# Lecture notes: redesigning a minibinder against an MBL fold hydrolase

The target is an MBL fold hydrolase from Bacteria, and the binder is a minibinder of 68 residues.

Target sequence: MIKLKKFIFNNFQENTYIIFDETNECVIIDPGCNSKIEDDMILSYINSKNLKPVELLNTHCHLDHVFGNYLFQKEYSLIPKFHKLDLPLYVNQKNIADSYGIKFNIPNYKSLHIDENDKIYFGHNFLDILFTPGHSPGHLCFFNKKENILISGDLIFQLSVGRTDLPLGNFQDLMNSINKKIINLNDDMKIYPGHGNNSNIGFEKKNNPFIRDHIDI

Starting binder sequence: MRKFIRNIREVLSKFPVKDPELKKLKNKIMKMAEEFEKNGPTEKELSLLMQFYRRFIFQYQRQRNKKI

Predicted starting complex, target first:
């Protein structure tokens, strides 16, 4: 049985996820911790639960989702895994942080690429991958179909969708990703987004102004 | 494009807002959406409407979560 822990970190109120099972092996997704207090909070949770981080994943490489990559590389020797098309964003995040006046702990920029053909294993379980460009060119979702879990990054939010006006964003790609890969998932699939409240596919299909069907007259 | 604007207006109509700052933001979005349905928005104008709408939704959620 898969368990999920959410933290809300940094000034962008980014949702950081730890996914684990009964083996205590866990996957760290989009660590947004960016202060001693935030770093200590997530490390204390991992230690108190005797969790064993085995993977570090990024749905995409915008600043708020990669703040904590340095921490997990340092503490657990993990190399972040994300789509190769986000590598240019990743290596530029120090410059972005400087433009905002935000302290950024520079990671080792070594990375491993993954795509829809890969699976992410932990304990007795795995996550599948969806390639969902639009918010960023290499945006990925991670999901488990059996347990109805979708880690959606900044693709879809409760009653909204990710912005595409940042560099390398594309609205048509975002909408294509949603329409081709998300709408057909099980209605009970729980959405764990990069920001804001959790949701589910059924609710968003019915209520999200960018997704729900309307007959135009 | 026009269906997104119509849907935004319908969703916002379901959010009764008492907070003065959120009410101002909601009213601004509703005015923009009404204008854009009438006159068709440019791509830049649609992007701005979506930015304000996204901001409203996140702020509304944040205020609701603090009450819990």

Every structure and every verdict on binding in these notes is a computed prediction of interface quality, with no experiment behind it.

## Leu46Phe

Leu46Phe on the target: probable improvement, by prediction. The candidate ranks better than the starting design and becomes the reference.

Residue 46 of the binder lies in helix 3. As leucine it has no lasting contact with the target; as phenylalanine it packs against the target's Phe171. Elsewhere, the binder's Lys3 now touches Ile215 of the target, and the binder's Phe4 adds Met175 to its contacts. A likely reason for the gain is that the larger aromatic side chain brings more hydrophobic surface to a greasy part of the target.

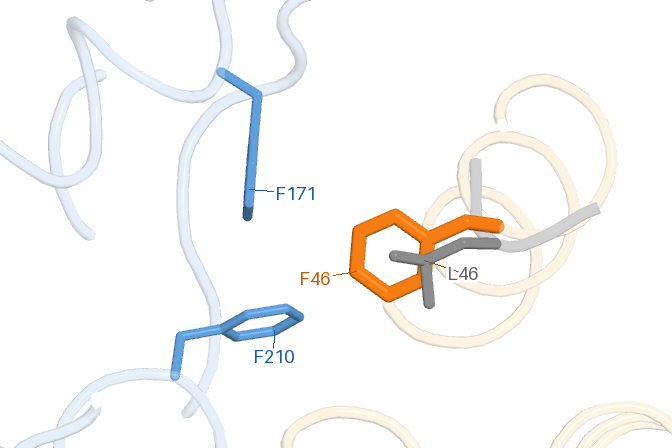
Close-up of Leu46Phe, with the old side chain in gray, the new one in orange and the target's Phe171 and Phe210 in blue. Throughout, dashed lines are the polar contacts of just the one model drawn; the text goes by what most predictions agree on, which may be fewer bonds.

## Ser47Val

Once Ser47Val is made, the predicted interaction with the target is preserved, about as strong as in the reference. The edit is not carried forward.

Residue 47 is the next position along helix 3. The serine only brushes the target's Asp165, while the valine packs against it. Meanwhile, the binder's Lys3 loses its contact with Ile215. The new contact probably brings little because valine is nonpolar and aspartate is charged, so the two have little to offer each other beyond touch.

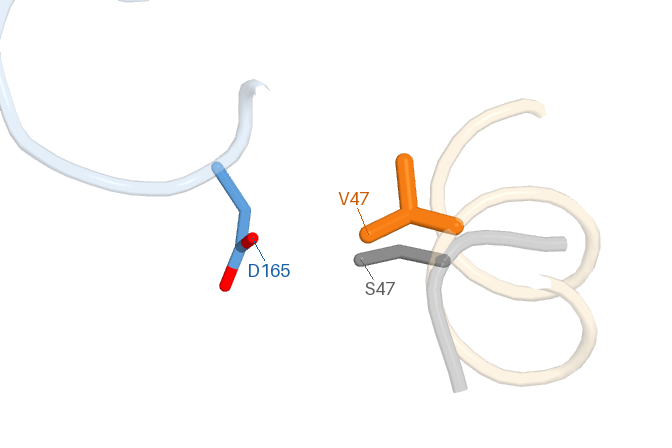
Close-up of Ser47Val, with the target's Asp165.

## Phe4Tyr and Gln51Ala

Annotation for Phe4Tyr with Gln51Ala: affinity-enhancing, as predicted. The candidate ranks better than the reference and replaces it, so both edits are carried forward.

Residue 4 is in helix 1 of the binder. Phenylalanine there packs on the target's Phe171, Met175, Phe210, Ile215 and Ile217; tyrosine keeps the first three and gives up the two isoleucines. Residue 51, in helix 3, goes from a glutamine grazing the target's Arg163 to an alanine that doesn't reach the target. Nearby, the binder's Tyr53 gains packing on Leu159, and its Asn7 no longer packs on Arg212.

On balance the contacts don't explain the improvement. Tyrosine retains an aromatic ring while adding a polar hydroxyl, which may suit the edge of a greasy patch, but the two edits arrive together and neither can be given the credit.

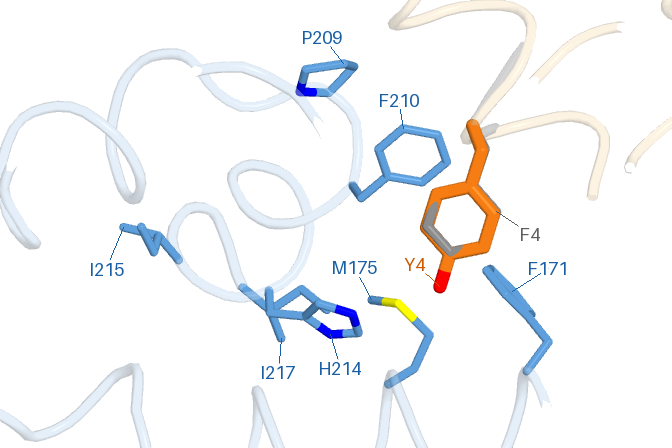
Close-up of Phe4Tyr, with the target's Phe171, Met175, Pro209, Phe210, His214, Ile215 and Ile217.

## Tyr4Trp and Gln61Ala

It would seem that Tyr4Trp with Gln61Ala leaves predicted affinity for the target much lower. The reference stays as it was.

At position 4, tryptophan keeps the tyrosine's contacts with the target's Phe171, Met175 and Phe210, and adds Ile215. At position 61, in helix 3, more is lost. The reference glutamine hydrogen-bonds to the target's Gln158 and to the backbone of Asn197, and also packs on Asn197; alanine merely grazes Asn197. The binder's Tyr53 and Phe58 also lose their packing on Leu159 and His195, respectively.

Alanine can't replace the side-chain hydrogen bonds of glutamine, which probably accounts for part of the drop. Since the tryptophan was never tried alone, its own share is unknown.

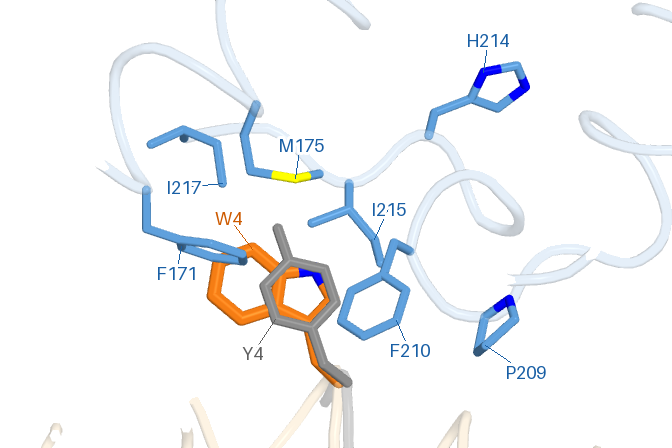
Close-up of Tyr4Trp, with the target's Phe171, Met175, Pro209, Phe210, His214, Ile215 and Ile217.

## Ser47Ile and Arg54Lys

Ser47Ile with Arg54Lys on the target: probable impairment, by prediction. The candidate ranks worse, and the reference is kept.

Isoleucine at position 47 packs on the target's Asp165, which the serine hardly meets. At position 54, also in helix 3, the reference arginine packs on the target's Phe157 and Arg163, even though it shares a positive charge with Arg163. Lysine keeps only the Phe157 contact. Two neighbors in the binder lose ground as well: Tyr53 no longer packs on Leu159, nor Phe58 on Gly196.

The lost packing around position 54 may contribute, but the edits can't be separated here.

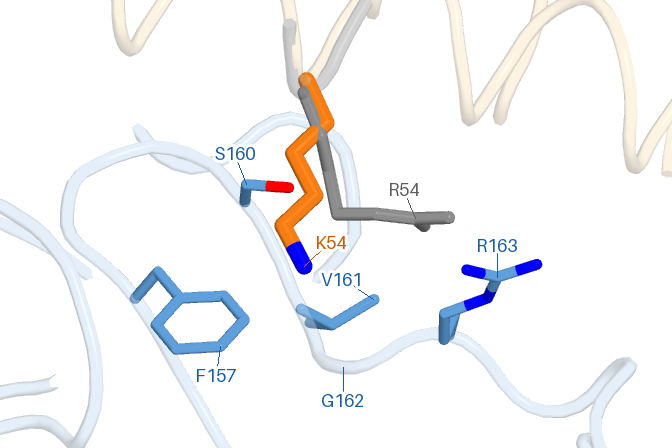
Close-up of Arg54Lys, with the target's Phe157, Ser160, Val161, Gly162 and Arg163.

## Lys18Asp and Asn27Glu

Once Lys18Asp and Asn27Glu are made, the predicted interaction with the target is preserved at about the reference's level. Neither edit is adopted.

Residue 18 sits in a loop of the binder and residue 27 in helix 2. Neither has a lasting contact with the target, before or after. The only recorded change at the interface is that the binder's Tyr53 loses its packing on Leu159. Both edits make the binder more negative, yet at positions this far from the target, charge probably has little influence on binding.

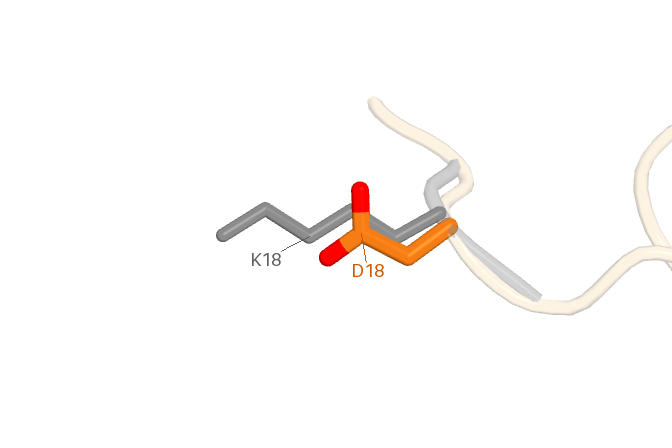
Close-up of Lys18Asp, where no target residue is close enough to be drawn.

## Leu48Lys

Annotation for Leu48Lys: affinity-neutral, as predicted. The candidate ranks about level with the reference, which remains in place.

Residue 48 is in helix 3, but belonging to an interface helix doesn't guarantee a role in the interface. Neither the leucine nor the lysine makes lasting contact with the target. Tyr53 of the binder again loses its packing on Leu159. Swapping a greasy side chain for a charged one is a drastic change, and it probably matters little here because the side chain doesn't meet the target.

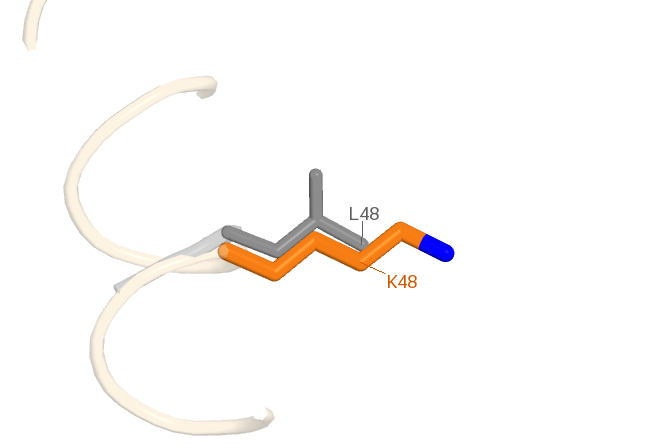
Close-up of Leu48Lys, where no target residue is close enough to be drawn.

## Ser47Val on the current reference

It would seem that Ser47Val leaves predicted affinity for the target about where it was. The serine is retained.

This edit was tried earlier, before Phe4Tyr and Gln51Ala joined the reference. Here too, valine packs on the target's Asp165 where serine just brushes it. This time the binder's Arg54 also gains a hydrogen bond to the backbone of the target's Val161. Even so, the ranking hardly moves. The same inference holds as before: a nonpolar side chain beside a charged aspartate probably earns little.

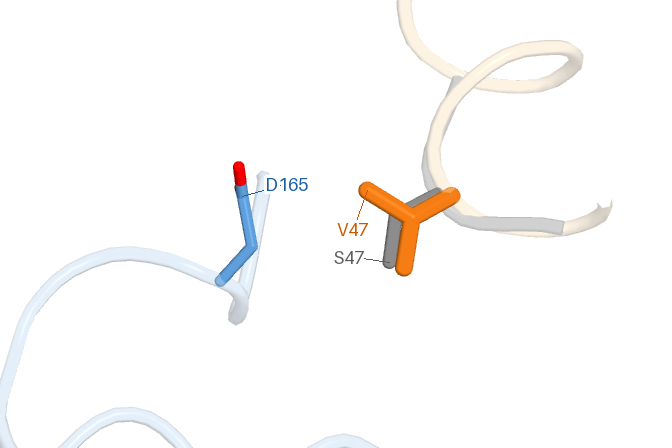
Close-up of Ser47Val on the current reference, with the target's Asp165.

## Phe15Ile

Phe15Ile on the target: probable wash, by prediction. The reference stands.

Residue 15 is in a loop of the binder, where phenylalanine packs on the target's Leu159. The smaller isoleucine has no lasting contact, and the binder's Tyr53 loses its packing on Leu159 too. Two contacts with the same target residue disappear at little predicted cost. The phenylalanine's contact therefore seems to be worth little in this design, a reminder that contacts shouldn't simply be counted as if all were equal.

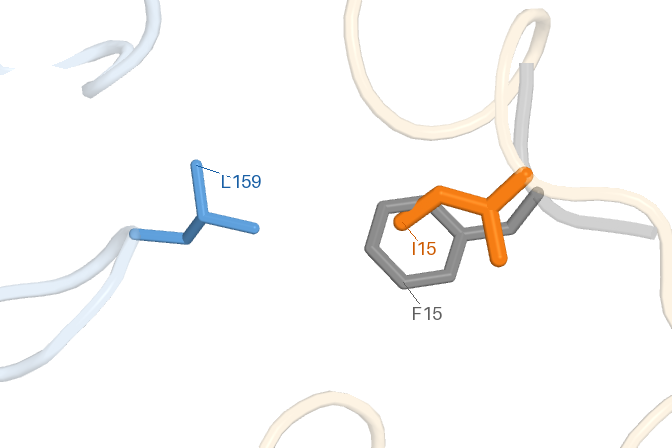
Close-up of Phe15Ile, with the target's Leu159.

## Ile8Tyr and Arg62Glu

Once Ile8Tyr and Arg62Glu are made, the predicted interaction with the target is badly undermined. The reference is unchanged.

Residue 8, in helix 1, packs on the target's Pro209 and Phe210 both as isoleucine and as tyrosine. Residue 62, in helix 3, only skims the target's Gln13, whether it is arginine or glutamate. The listed contacts are therefore the same before and after, and they don't explain so large a drop. Tyrosine is bulkier and more polar than isoleucine, and glutamate reverses arginine's charge; either change could be at fault, and this candidate can't tell them apart.

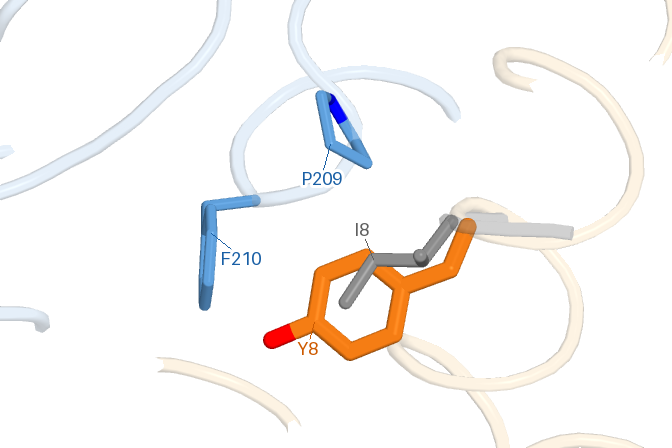
Close-up of Ile8Tyr, with the target's Pro209 and Phe210.

## Tyr4Gln and Phe58Leu

Annotation for Tyr4Gln with Phe58Leu: strongly affinity-reducing, as predicted. Neither edit is carried forward.

Tyrosine 4 of the reference packs on the target's Phe171, Met175 and Phe210; glutamine has no lasting contact. Phenylalanine 58, in helix 3, packs on the target's Phe157, His195 and Gly196, whereas leucine packs on Phe210 instead. The binder is also predicted to sit differently on the target, so the contacts can't be compared one for one.

Both edits remove an aromatic ring from the interface, which probably weakens its hold, though the share of each is unknown.

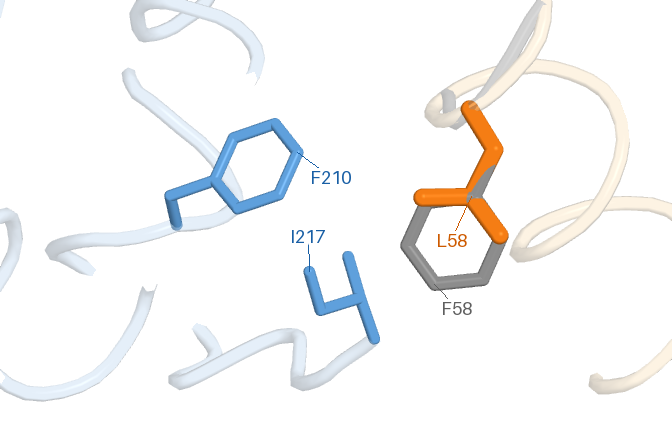
Close-up of Phe58Leu, with the old binder laid onto the new pose and the target's Phe210 and Ile217 shown.

## Ile8Val

It would seem that Ile8Val leaves predicted affinity for the target about where it was. Isoleucine stays in the reference.

Valine packs on the target's Pro209 and Phe210, just as isoleucine does. The binder's Tyr53 loses its packing on Leu159. Valine is only slightly smaller than isoleucine and equally nonpolar, which probably explains why the change is tolerated.

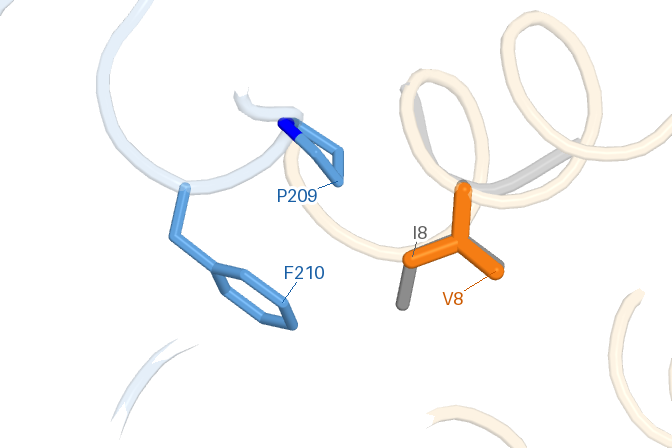
Close-up of Ile8Val, with the target's Pro209 and Phe210.

## Tyr4Arg and Phe58Leu

Tyr4Arg with Phe58Leu on the target: probable impairment, and a large one, by prediction. The reference holds.

Arginine at position 4 still packs on the target's Phe171 and Phe210 but loses Met175. Leucine at position 58 keeps His195 and loses Phe157 and Gly196. On the binder's side, Tyr53 and Ile57 both lose their packing on Leu159. Arginine's positive charge is probably a poor match for a patch lined with phenylalanine and methionine. Phe58Leu is present here as well, however, so the blame remains shared.

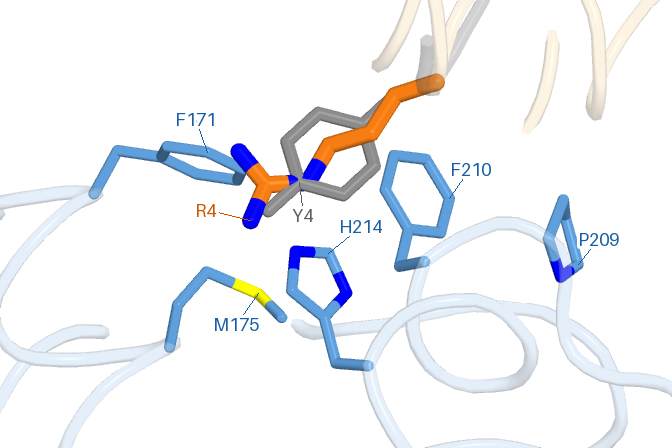
Close-up of Tyr4Arg, with the target's Phe171, Met175, Pro209, Phe210 and His214.

## Tyr4Asp and Met50Tyr

Once Tyr4Asp and Met50Tyr are made, the predicted interaction with the target is severely undermined. Both edits are dropped.

In the reference, the binder's Tyr4 packs on the target's Phe171, Met175 and Phe210, and Met50, in helix 3, packs on Phe171 and Phe210. The two side chains thus share a patch. With both altered, the model can't place the binder on the target with confidence, so no new contacts can be read from it. A negative charge in place of an aromatic ring is probably unwelcome in such greasy surroundings, but the effect of Met50Tyr isn't isolated.

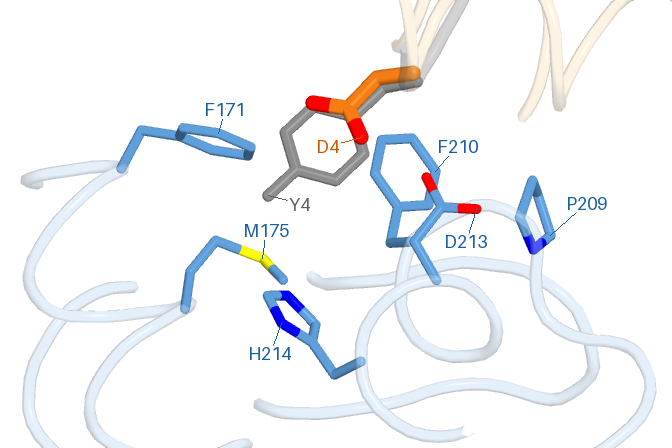
Close-up of Tyr4Asp, with the variant laid onto the earlier design's pose and the target's Phe171, Met175, Pro209, Phe210, Asp213 and His214 shown.

## Arg2Lys

Annotation for Arg2Lys: affinity-neutral, as predicted. The reference is kept.

Residue 2 is near the start of helix 1. Neither arginine nor lysine has a lasting contact with the target, and no other contact is recorded as changing. The edit also preserves the positive charge, so there is little reason to expect a shift.

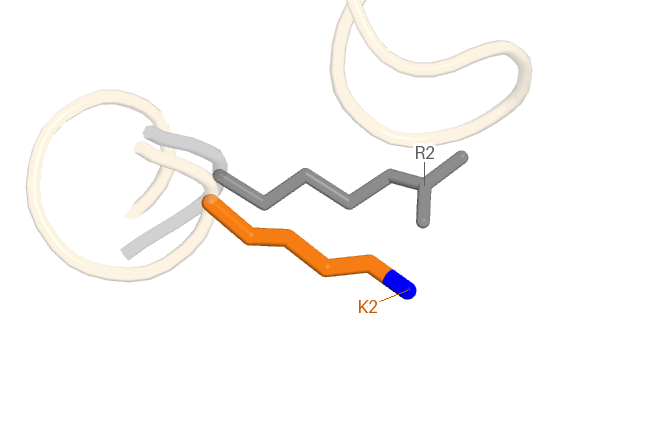
Close-up of Arg2Lys, where no target residue is close enough to be drawn.

## Phe46Glu and Arg54Lys

It would seem that Phe46Glu with Arg54Lys leaves predicted affinity for the target far lower. The reference is not replaced.

Phenylalanine 46 packs on the target's Phe171; glutamate forms a salt bridge with the target's Arg212 instead. Arginine 54 packs on Phe157 and Arg163 of the target, while lysine packs on Pro209 and Phe210 and forms a salt bridge with Asp213. These contacts belong to a different predicted pose. Two new salt bridges evidently don't rescue the ranking, perhaps because glutamate gives up the hydrophobic surface that phenylalanine offered. The edits remain entangled.

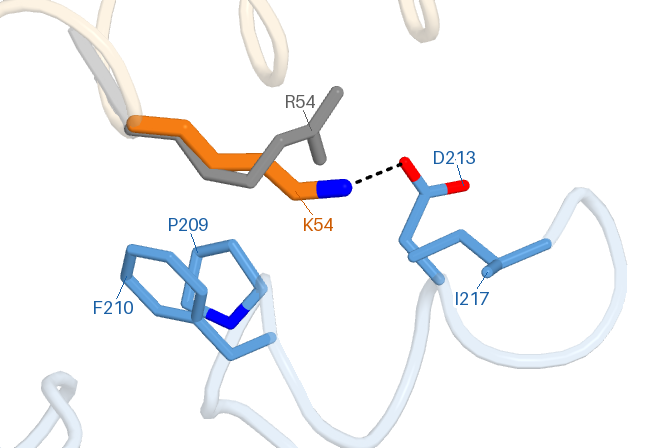
Close-up of Arg54Lys, with the old binder laid onto the new pose and the target's Pro209, Phe210, Asp213 and Ile217 shown.

## The final design

The best design overall is the reference set by Phe4Tyr with Gln51Ala, which also carries Leu46Phe. It is predicted to be far better than the starting design, and its modelled interface is confident.

Final binder sequence: MRKYIRNIREVLSKFPVKDPELKKLKNKIMKMAEEFEKNGPTEKEFSLLMAFYRRFIFQYQRQRNKKI

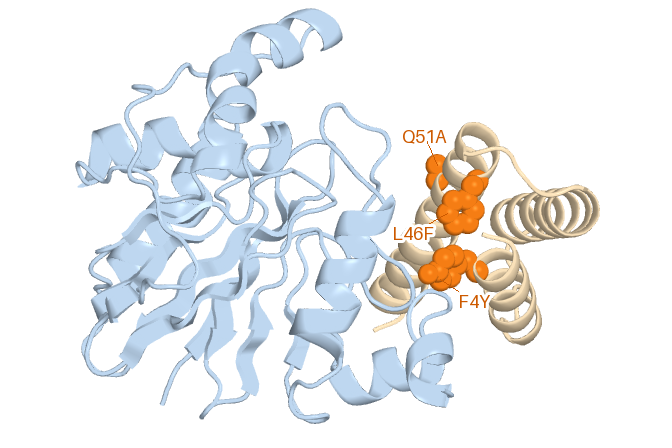
The whole final complex, with the target in pale blue, the binder in pale orange and the side chains that differ from the start as orange spheres.

## What this target wants from a binder

The predictions favor a greasy, largely aromatic cluster against the target's Phe171, Met175 and Phe210. In the binder, Tyr4, Phe46 and Met50 supply it. Phenylalanine at position 46 has the clearest support, because it improved the ranking on its own. At position 4, an aromatic side chain looks safest: the candidates with glutamine, arginine or aspartate there all fell far behind, though each carried a second edit. So did the one with tryptophan, so being aromatic may not be sufficient.

Beside that cluster, position 8 wants a modest nonpolar side chain against the target's Pro209 and Phe210. Isoleucine and valine serve about equally well, while tyrosine is doubtful, having been tried only alongside Arg62Glu.

Along helix 3, Gln61 is worth keeping for its hydrogen bonds to the target's Gln158 and the backbone of Asn197, and Phe58 for its packing on Phe157, His195 and Gly196. Arg54 also looks better left alone, as both candidates with lysine there ranked lower. All three lessons rest on paired edits. The binder's Asn7, Glu10, Tyr53 and Asn65 make polar contacts with the target as well, but they were never changed, so their importance is assumed rather than tested.

The predictions advise against putting charge into the greasy cluster, even where a new salt bridge seems to offer compensation. They show more freedom at positions 2, 18, 27 and 48, which don't meet the target, and at positions 15 and 47, where the edits tried on their own changed contacts but hardly moved the ranking.